User: The target is a bacterial GIY-YIG domain-containing protein.

Target sequence: MKYFVYVLKSLKNNDIYVGSTEDLENRIQLHNSGRVKSTKAYKLWRFLEAMEFSTRSEAVRHEKFLKTGQQKEILKKKYMAS

Starting nanobody: DVQLVESGGGLVQPGGSLRLSCAASGRISSTYYLGWFRQAPGKEREFIGAIRWSGTTAYYALSEKGRFTISRDNSKNTLYLQMNSLRPEDTAVYYCAALGRISVLPSAVAYWGQGTLVTVSS

Computed backbone of the complex, before any changes:
Amino acid sequence: MKYFVYVLKSLKNNDIYVGSTEDLENRIQLHNSGRVKSTKAYKLWRFLEAMEFSTRSEAVRHEKFLKTGQQKEILKKKYMAS
Amino acid sequence: DVQLVESGGGLVQPGGSLRLSCAASGRISSTYYLGWFRQAPGKEREFIGAIRWSGTTAYYALSEKGRFTISRDNSKNTLYLQMNSLRPEDTAVYYCAALGRISVLPSAVAYWGQGTLVTVSS
Repeated sequence: MKYFVYVLKSLKNNDIYVGSTEDLENRIQLHNSGRVKSTKAYKLWRFLEAMEFSTRSEAVRHEKFLKTGQQKEILKKKYMAS
Repeated sequence: DVQLVESGGGLVQPGGSLRLSCAASGRISSTYYLGWFRQAPGKEREFIGAIRWSGTTAYYALSEKGRFTISRDNSKNTLYLQMNSLRPEDTAVYYCAALGRISVLPSAVAYWGQGTLVTVSS
């Protein structure tokens, strides 16, 4: 009910980041304040989409799916002009 | 079918505040989000944020630094956008939208309202 899988785009290099969280707004702020090691080098990050899941295991499963090379390419095409 | 009708747009001075309303009617699934987009002249529609139709916590795509607040009145089937500290750059047509998921893409919107114009000018 409260687990999100979200997708961000770097304004610096246009890379796509996929993550999961229970608190979407706070997590996006952490990325953009440079408090997330994996993403701080390419901040700022623009929010693109999120999907809600009722369980953590469903969210983790979907996150792993979106992180596959094929799915990341689909996301890059989908949000190229965004 | 879902119908969305915006109201509350108008002329406001810089630094002012305005509250937009969106009256929603029809069959709205509890899994839908209701949200706001805006379209400035010559620009594409821009996602502002959304709230689950059955929920109270809003999600924002823009870093508005707390100037905009999305809320909903459970008893009135009404979505609100409170806009404070308005700037000329906020001049746009504001659209109420129903979405199956939170997305910045206008193509992800299932139902659009007709829009209400907000002009921020001296």

All structures and binding changes here are computational predictions, not measurements.

What does I102H+L105D do in the binder's CDR3?

Reply: Predicted affinity falls sharply. Binder I102 originally rests against target F47, and binder L105 against target K78 and Y79. The variant has no reliable pose, but polar replacements probably suit these largely nonpolar contacts poorly.

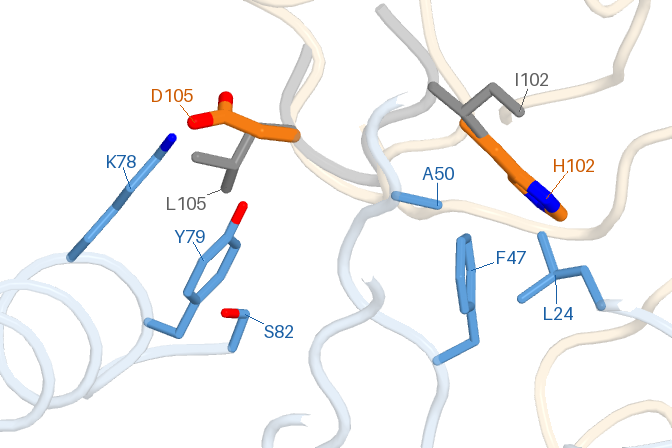
I102H+L105D near target F47, K78 and Y79, with old side chains gray, new ones orange and target residues blue. These views use one predicted model apiece and draw its polar contacts as dashes; some don't hold up in repeat predictions, and the text doesn't count them.

User: What about I102N+V104F?

Reply: It ranks far worse than the start. Binder I102 and V104 both touch target F47 and form backbone hydrogen bonds to target A50 and L48, respectively. No convincing pose emerges; added polarity or bulk could disrupt that pairing.

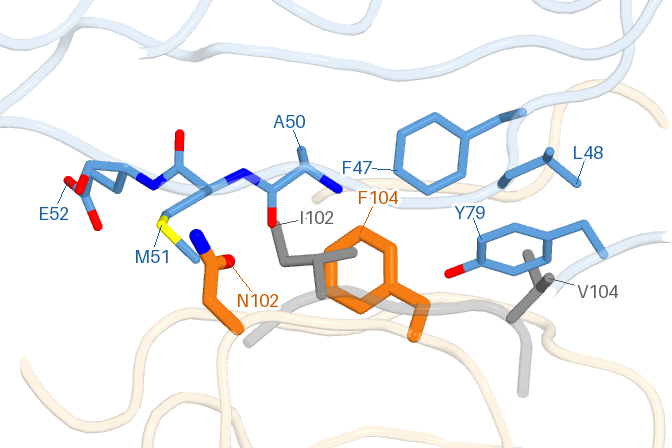
I102N+V104F overlaid on the earlier pose, beside target F47, L48 and A50.

User: And G100K?

Reply: Predicted affinity is essentially unchanged, so the start remains the current lead. Neither glycine nor lysine holds a target contact here. A salt bridge appears elsewhere, between binder K65 and target E25, without evident benefit.

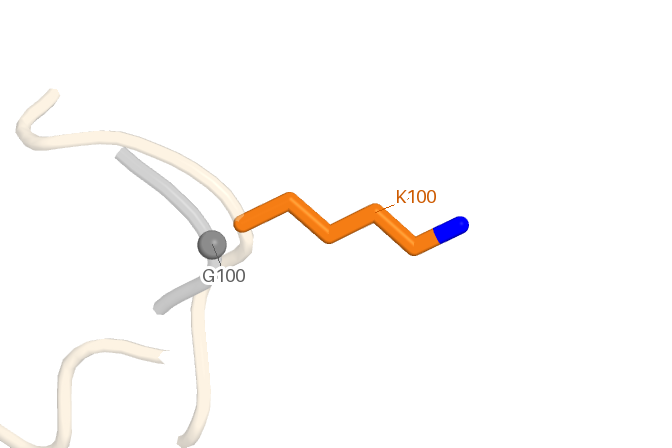
G100K, with no target residue close enough to draw.

User: How does R101Y+V104I fare?

Reply: It ranks better and becomes the current lead. Binder R101 puts a positive charge near target K78, whereas tyrosine hydrogen-bonds to that lysine and lies against target E49 and M51. Binder I104 keeps valine's contacts with target F47, L48 and Y79. Relieving repulsion is a plausible explanation, though neither substitution is tested alone.

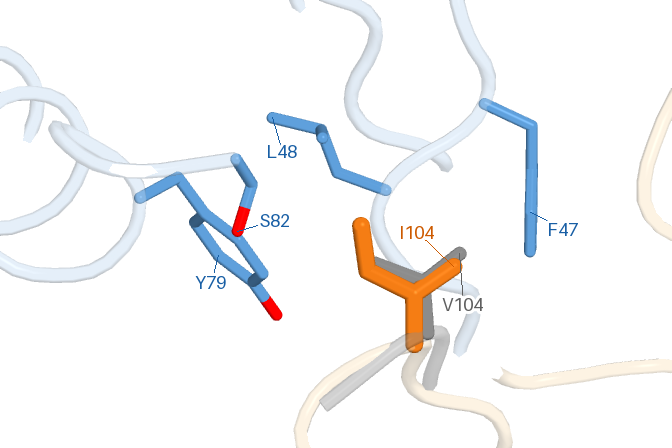
V104I beside target F47, L48 and Y79.

User: What happens with R52M+S103V?

Reply: The predicted effect is strongly negative. In the current lead, binder R52 in CDR2 forms a salt bridge with target E52, and binder S103 hydrogen-bonds to target Y79. The new pose is uncertain, but neither nonpolar replacement can reproduce those bonds.

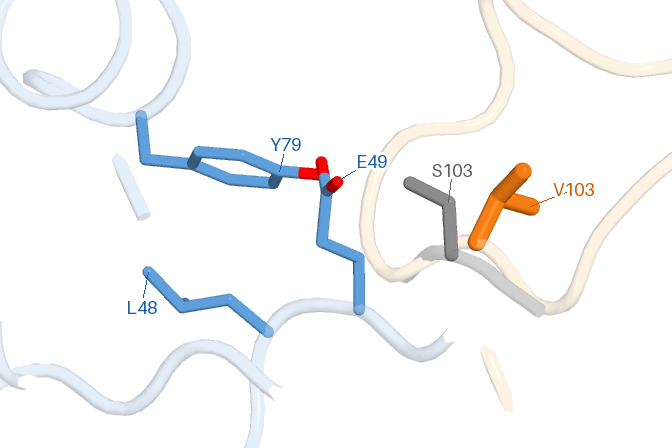
S103V overlaid on the earlier pose, near target L48, E49 and Y79.

User: And Y59F+I102N?

Reply: This design ranks far worse and cannot be placed reliably. Binder Y59, which touches target F4, loses only its hydroxyl, while position 102 turns polar beside target F47. A second poor result with asparagine casts suspicion on it without isolating it.

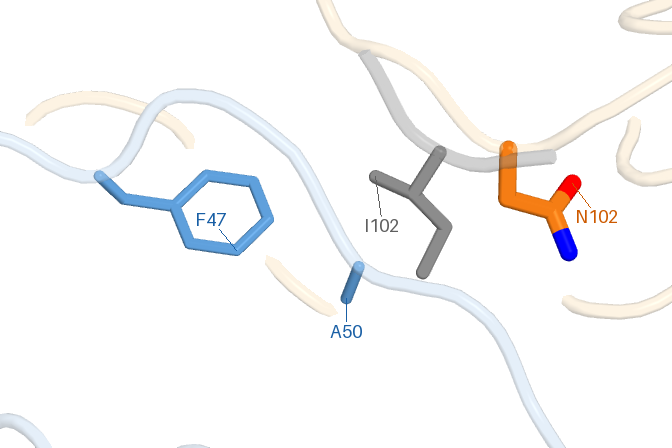
I102N overlaid on the earlier pose, beside target F47 and A50.

User: What does I102R+I104Y do?

Reply: Predicted affinity falls steeply, with no dependable pose. The two binder isoleucines cover a hydrophobic patch around target F47, which may accommodate a charge or a bulky ring poorly.

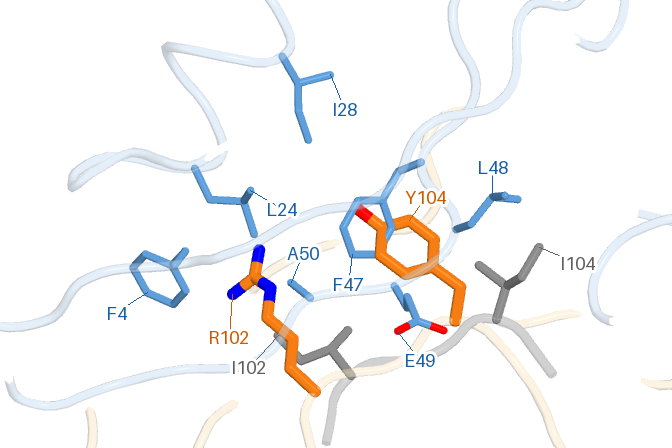
I102R+I104Y overlaid on the earlier pose, near target F47, L48 and A50.

User: How about S103T?

Reply: It is computed to be favorable and joins the current lead. Threonine keeps serine's hydrogen bond to target Y79, so the contacts do not explain the gain. Its extra methyl group might steady the loop.

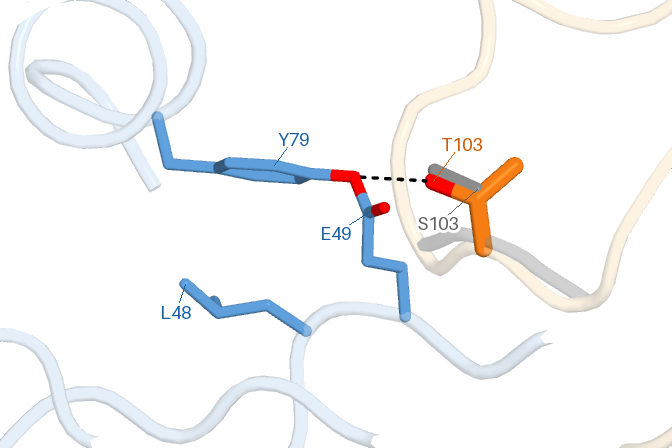
S103T beside target L48, E49 and Y79.

User: And Y101R+T103I?

Reply: It ranks far worse. There is no trustworthy pose, but arginine could restore the repulsion with target K78, and isoleucine lacks the hydroxyl that bonds to target Y79.

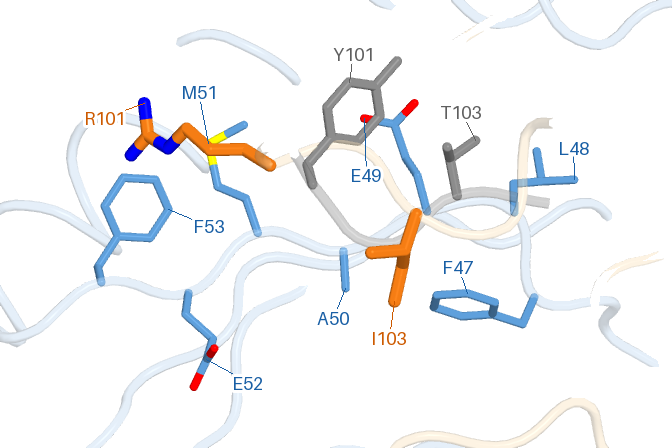
Y101R+T103I overlaid on the earlier pose, along target F47 through F53.

User: What comes of Y59R+I104L?

Reply: Predicted affinity falls. Binder Y59 now nestles against target L24, I28 and F47, whereas arginine only grazes target E25. Binder L104 keeps the backbone bond but trades target F47 for R46. Either loss of packing could matter, despite a new contact between binder Y60 and target L24.

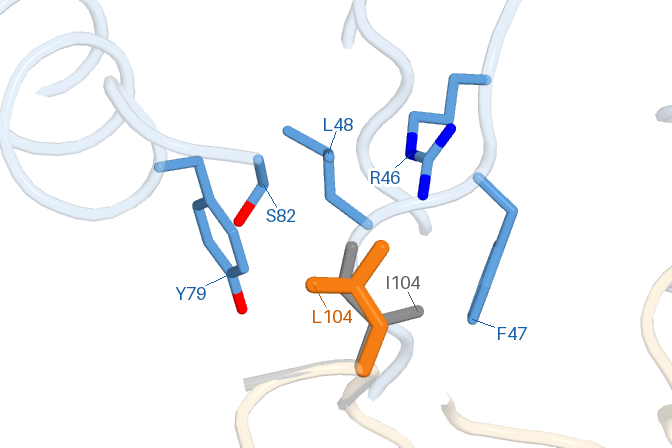
I104L among target R46, F47, L48 and Y79.

User: And I104M alone?

Reply: It is computed to be strongly unfavorable. Methionine retains target F47 and L48, including the backbone bond, but exchanges target Y79 for R46. This suggests that a compact, beta-branched side chain fits better than a long, flexible one.

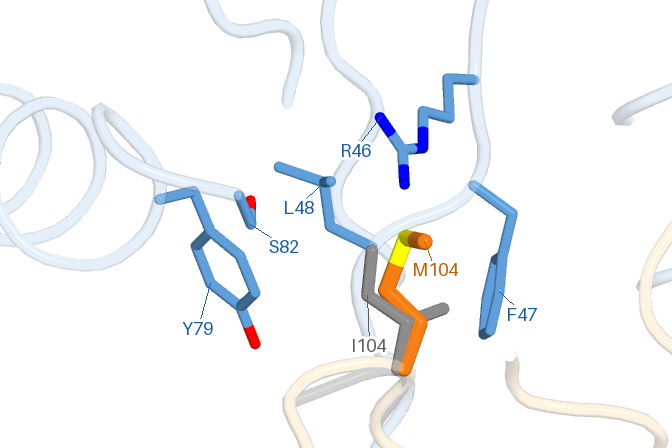
I104M among target R46, F47, L48 and Y79.

User: What does G100R do?

Reply: The predicted effect is neutral, and the current lead stands. Like glycine, arginine finds no lasting target contact.

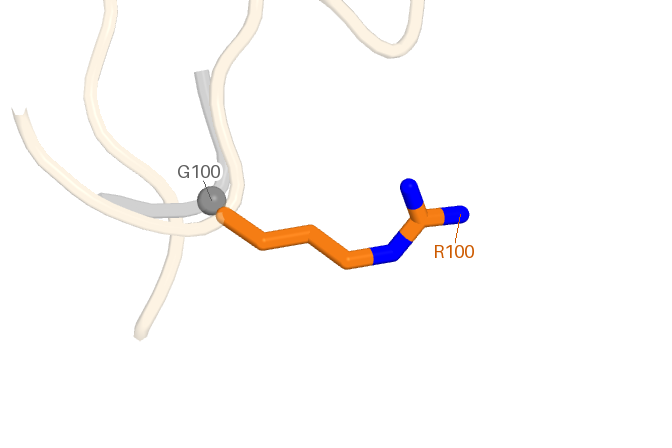
G100R, with no target residue within drawing range.

User: How does Y33R+I102F rank?

Reply: It ranks far worse. Binder Y33 in CDR1 touches and hydrogen-bonds to target E52, while binder I102 fits against target F47 and A50. With the new pose unresolved, losing the tyrosine and crowding position 102 are both possible causes.

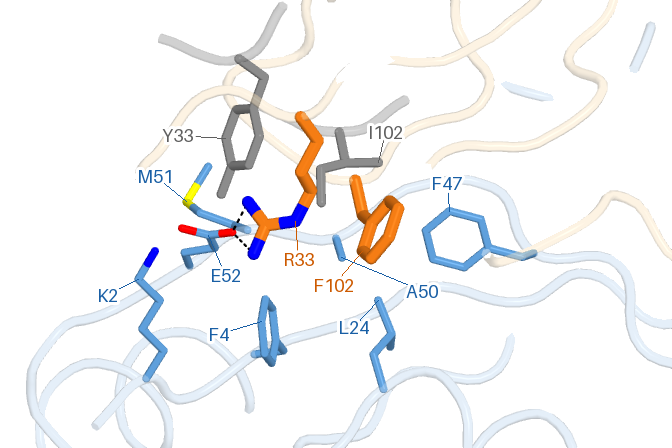
Y33R+I102F near target F47, A50 and E52.

User: What about I102L+T103S?

Reply: Predicted affinity holds about level, so neither substitution is kept. Leucine preserves the contacts with target F47 and A50, and serine still bonds to target Y79. Since serine ranks below threonine on its own, leucine appears at least tolerated.

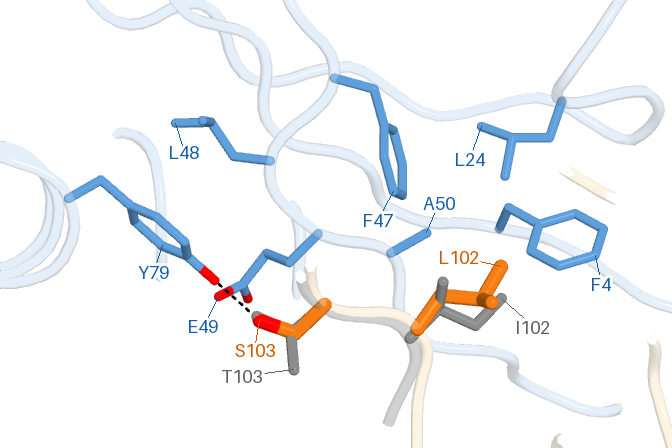
I102L+T103S beside target F47, A50 and Y79.

User: And Y33L+Y101F?

Reply: The predicted effect is negative. Binder L33 loses touch with target E52. Binder F101 still lies against target E49 and M51 but cannot hydrogen-bond to target K78. The two losses cannot be weighed separately.

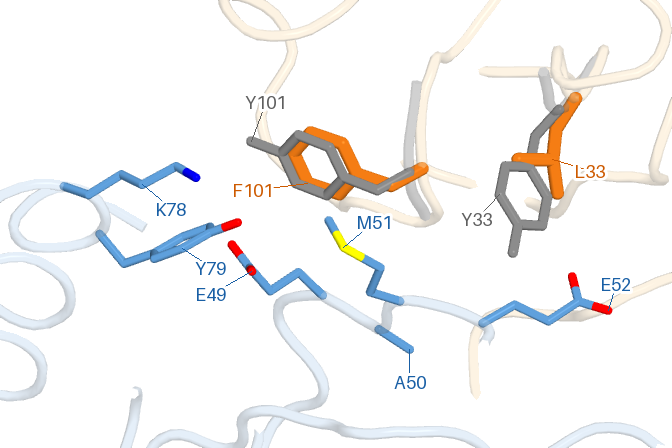
Y33L+Y101F near target E49, M51, E52 and K78.

User: What happens with L99M+G100R?

Reply: Predicted affinity rises, making this the current lead. Binder position 99 has no stable target contact before or after, binder R100 merely brushes target M51, and binder Y33 loses a hydrogen bond to target E52. These contacts do not explain the gain. Because G100R alone is neutral, M99 or the combination may help shape the loop.

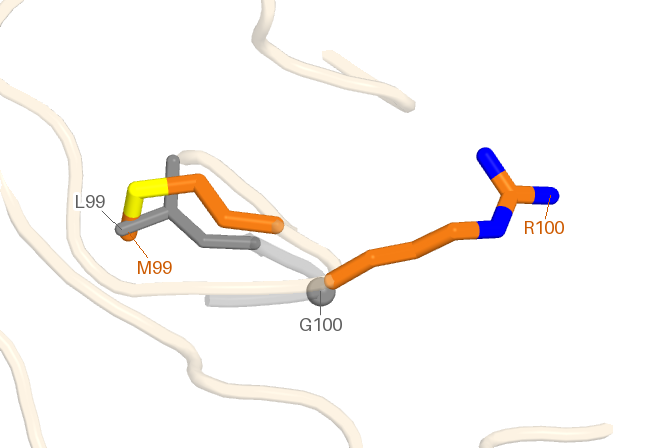
L99M+G100R, with no target residue near enough to show.

User: And L34M?

Reply: It ranks about the same and is not carried forward. Neither side chain at this CDR1 position engages the target consistently.

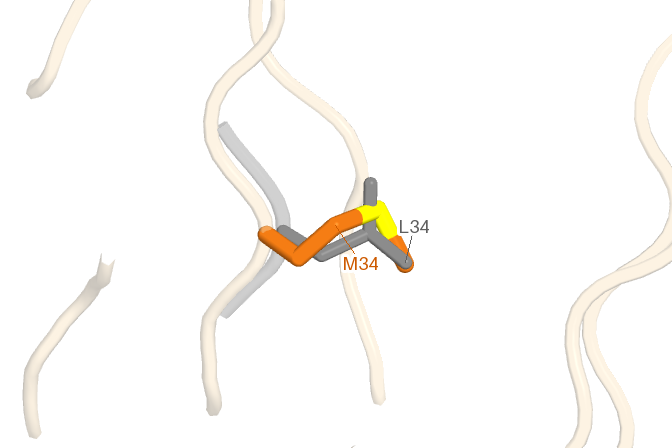
L34M, with no target residue close enough to draw.

User: How does Y59I+Y101N fare?

Reply: It is computed to be unfavorable, and the pose shifts. Binder I59 keeps target L24, I28 and F47 and adds E25, but binder N101 retains only target M51. Elsewhere, binder Y33 bonds to the side chain of target E52 instead of its backbone, binder T57 meets target E25, and binder I102 stops packing against target A50. The CDR3 losses may outweigh the gains.

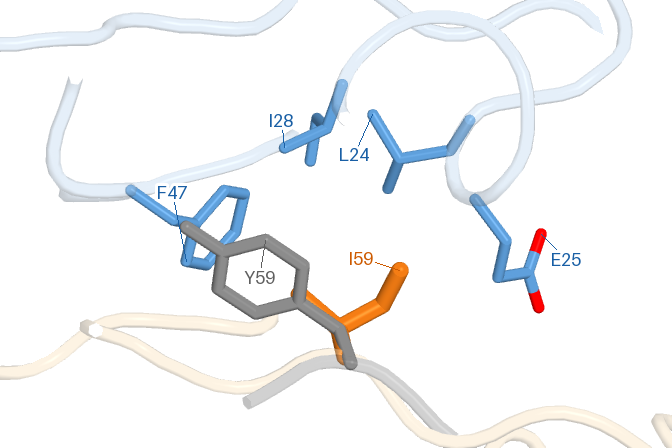
Y59I near target L24, E25, I28 and F47, with the old binder overlaid on the new pose.

User: What about R52K+Y101I?

Reply: Predicted affinity hardly moves, and the current lead stays. Binder K52 only skims target E52, without the salt bridge. Binder I101 keeps target E49 and M51 but not K78, and binder I104 loses target Y79. The contacts do not explain why this costs so little, though neither polar bond appears indispensable.

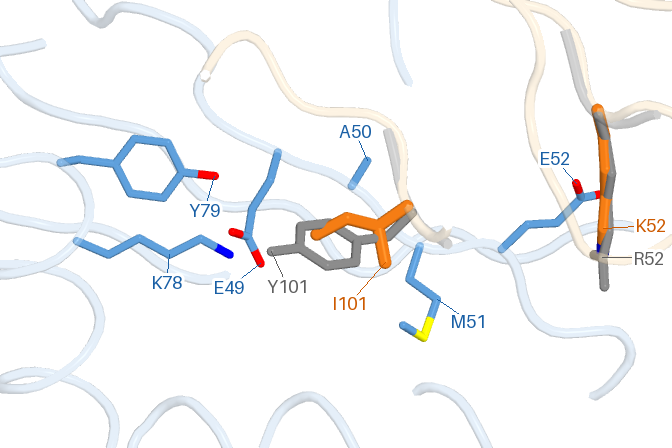
R52K+Y101I near target E49, M51, E52 and K78.

User: Which design is best overall, and what does this target want?

Reply: The best carries L99M+G100R+R101Y+S103T+V104I. It ranks far better than the start, with a confidently predicted interface.

Final sequence: DVQLVESGGGLVQPGGSLRLSCAASGRISSTYYLGWFRQAPGKEREFIGAIRWSGTTAYYALSEKGRFTISRDNSKNTLYLQMNSLRPEDTAVYYCAAMRYITILPSAVAYWGQGTLVTVSS

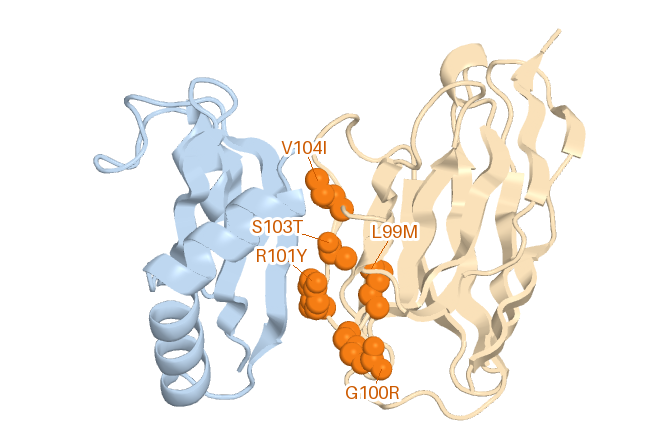
The final complex, with the target pale blue, the binder pale orange and side chains that differ from the start as orange spheres.

The predictions favor a CDR3 whose backbone pairs with a target strand, binder 102 with target A50 and binder 104 with target L48. They favor isoleucine or leucine at 102 and isoleucine or valine at 104, both against target F47. Binder 103 does best as threonine, bonded to target Y79, while binder L105 covers target K78 and Y79. Binder 101 suits an uncharged side chain, such as tyrosine, that spans target E49 and M51.

Around this core, the favored design keeps binder Y59 against target L24, I28 and F47, and binder Y33 and R52 at target E52. Binder M99 and R100 help as a pair, for no clear structural reason.

The predictions most directly disfavor methionine at 104. Paired substitutions also argue, less certainly, against polar or aromatic residues at 102, leucine or aromatics at 104, losing the hydroxyl at 103, and charges at 59, 101 or 105.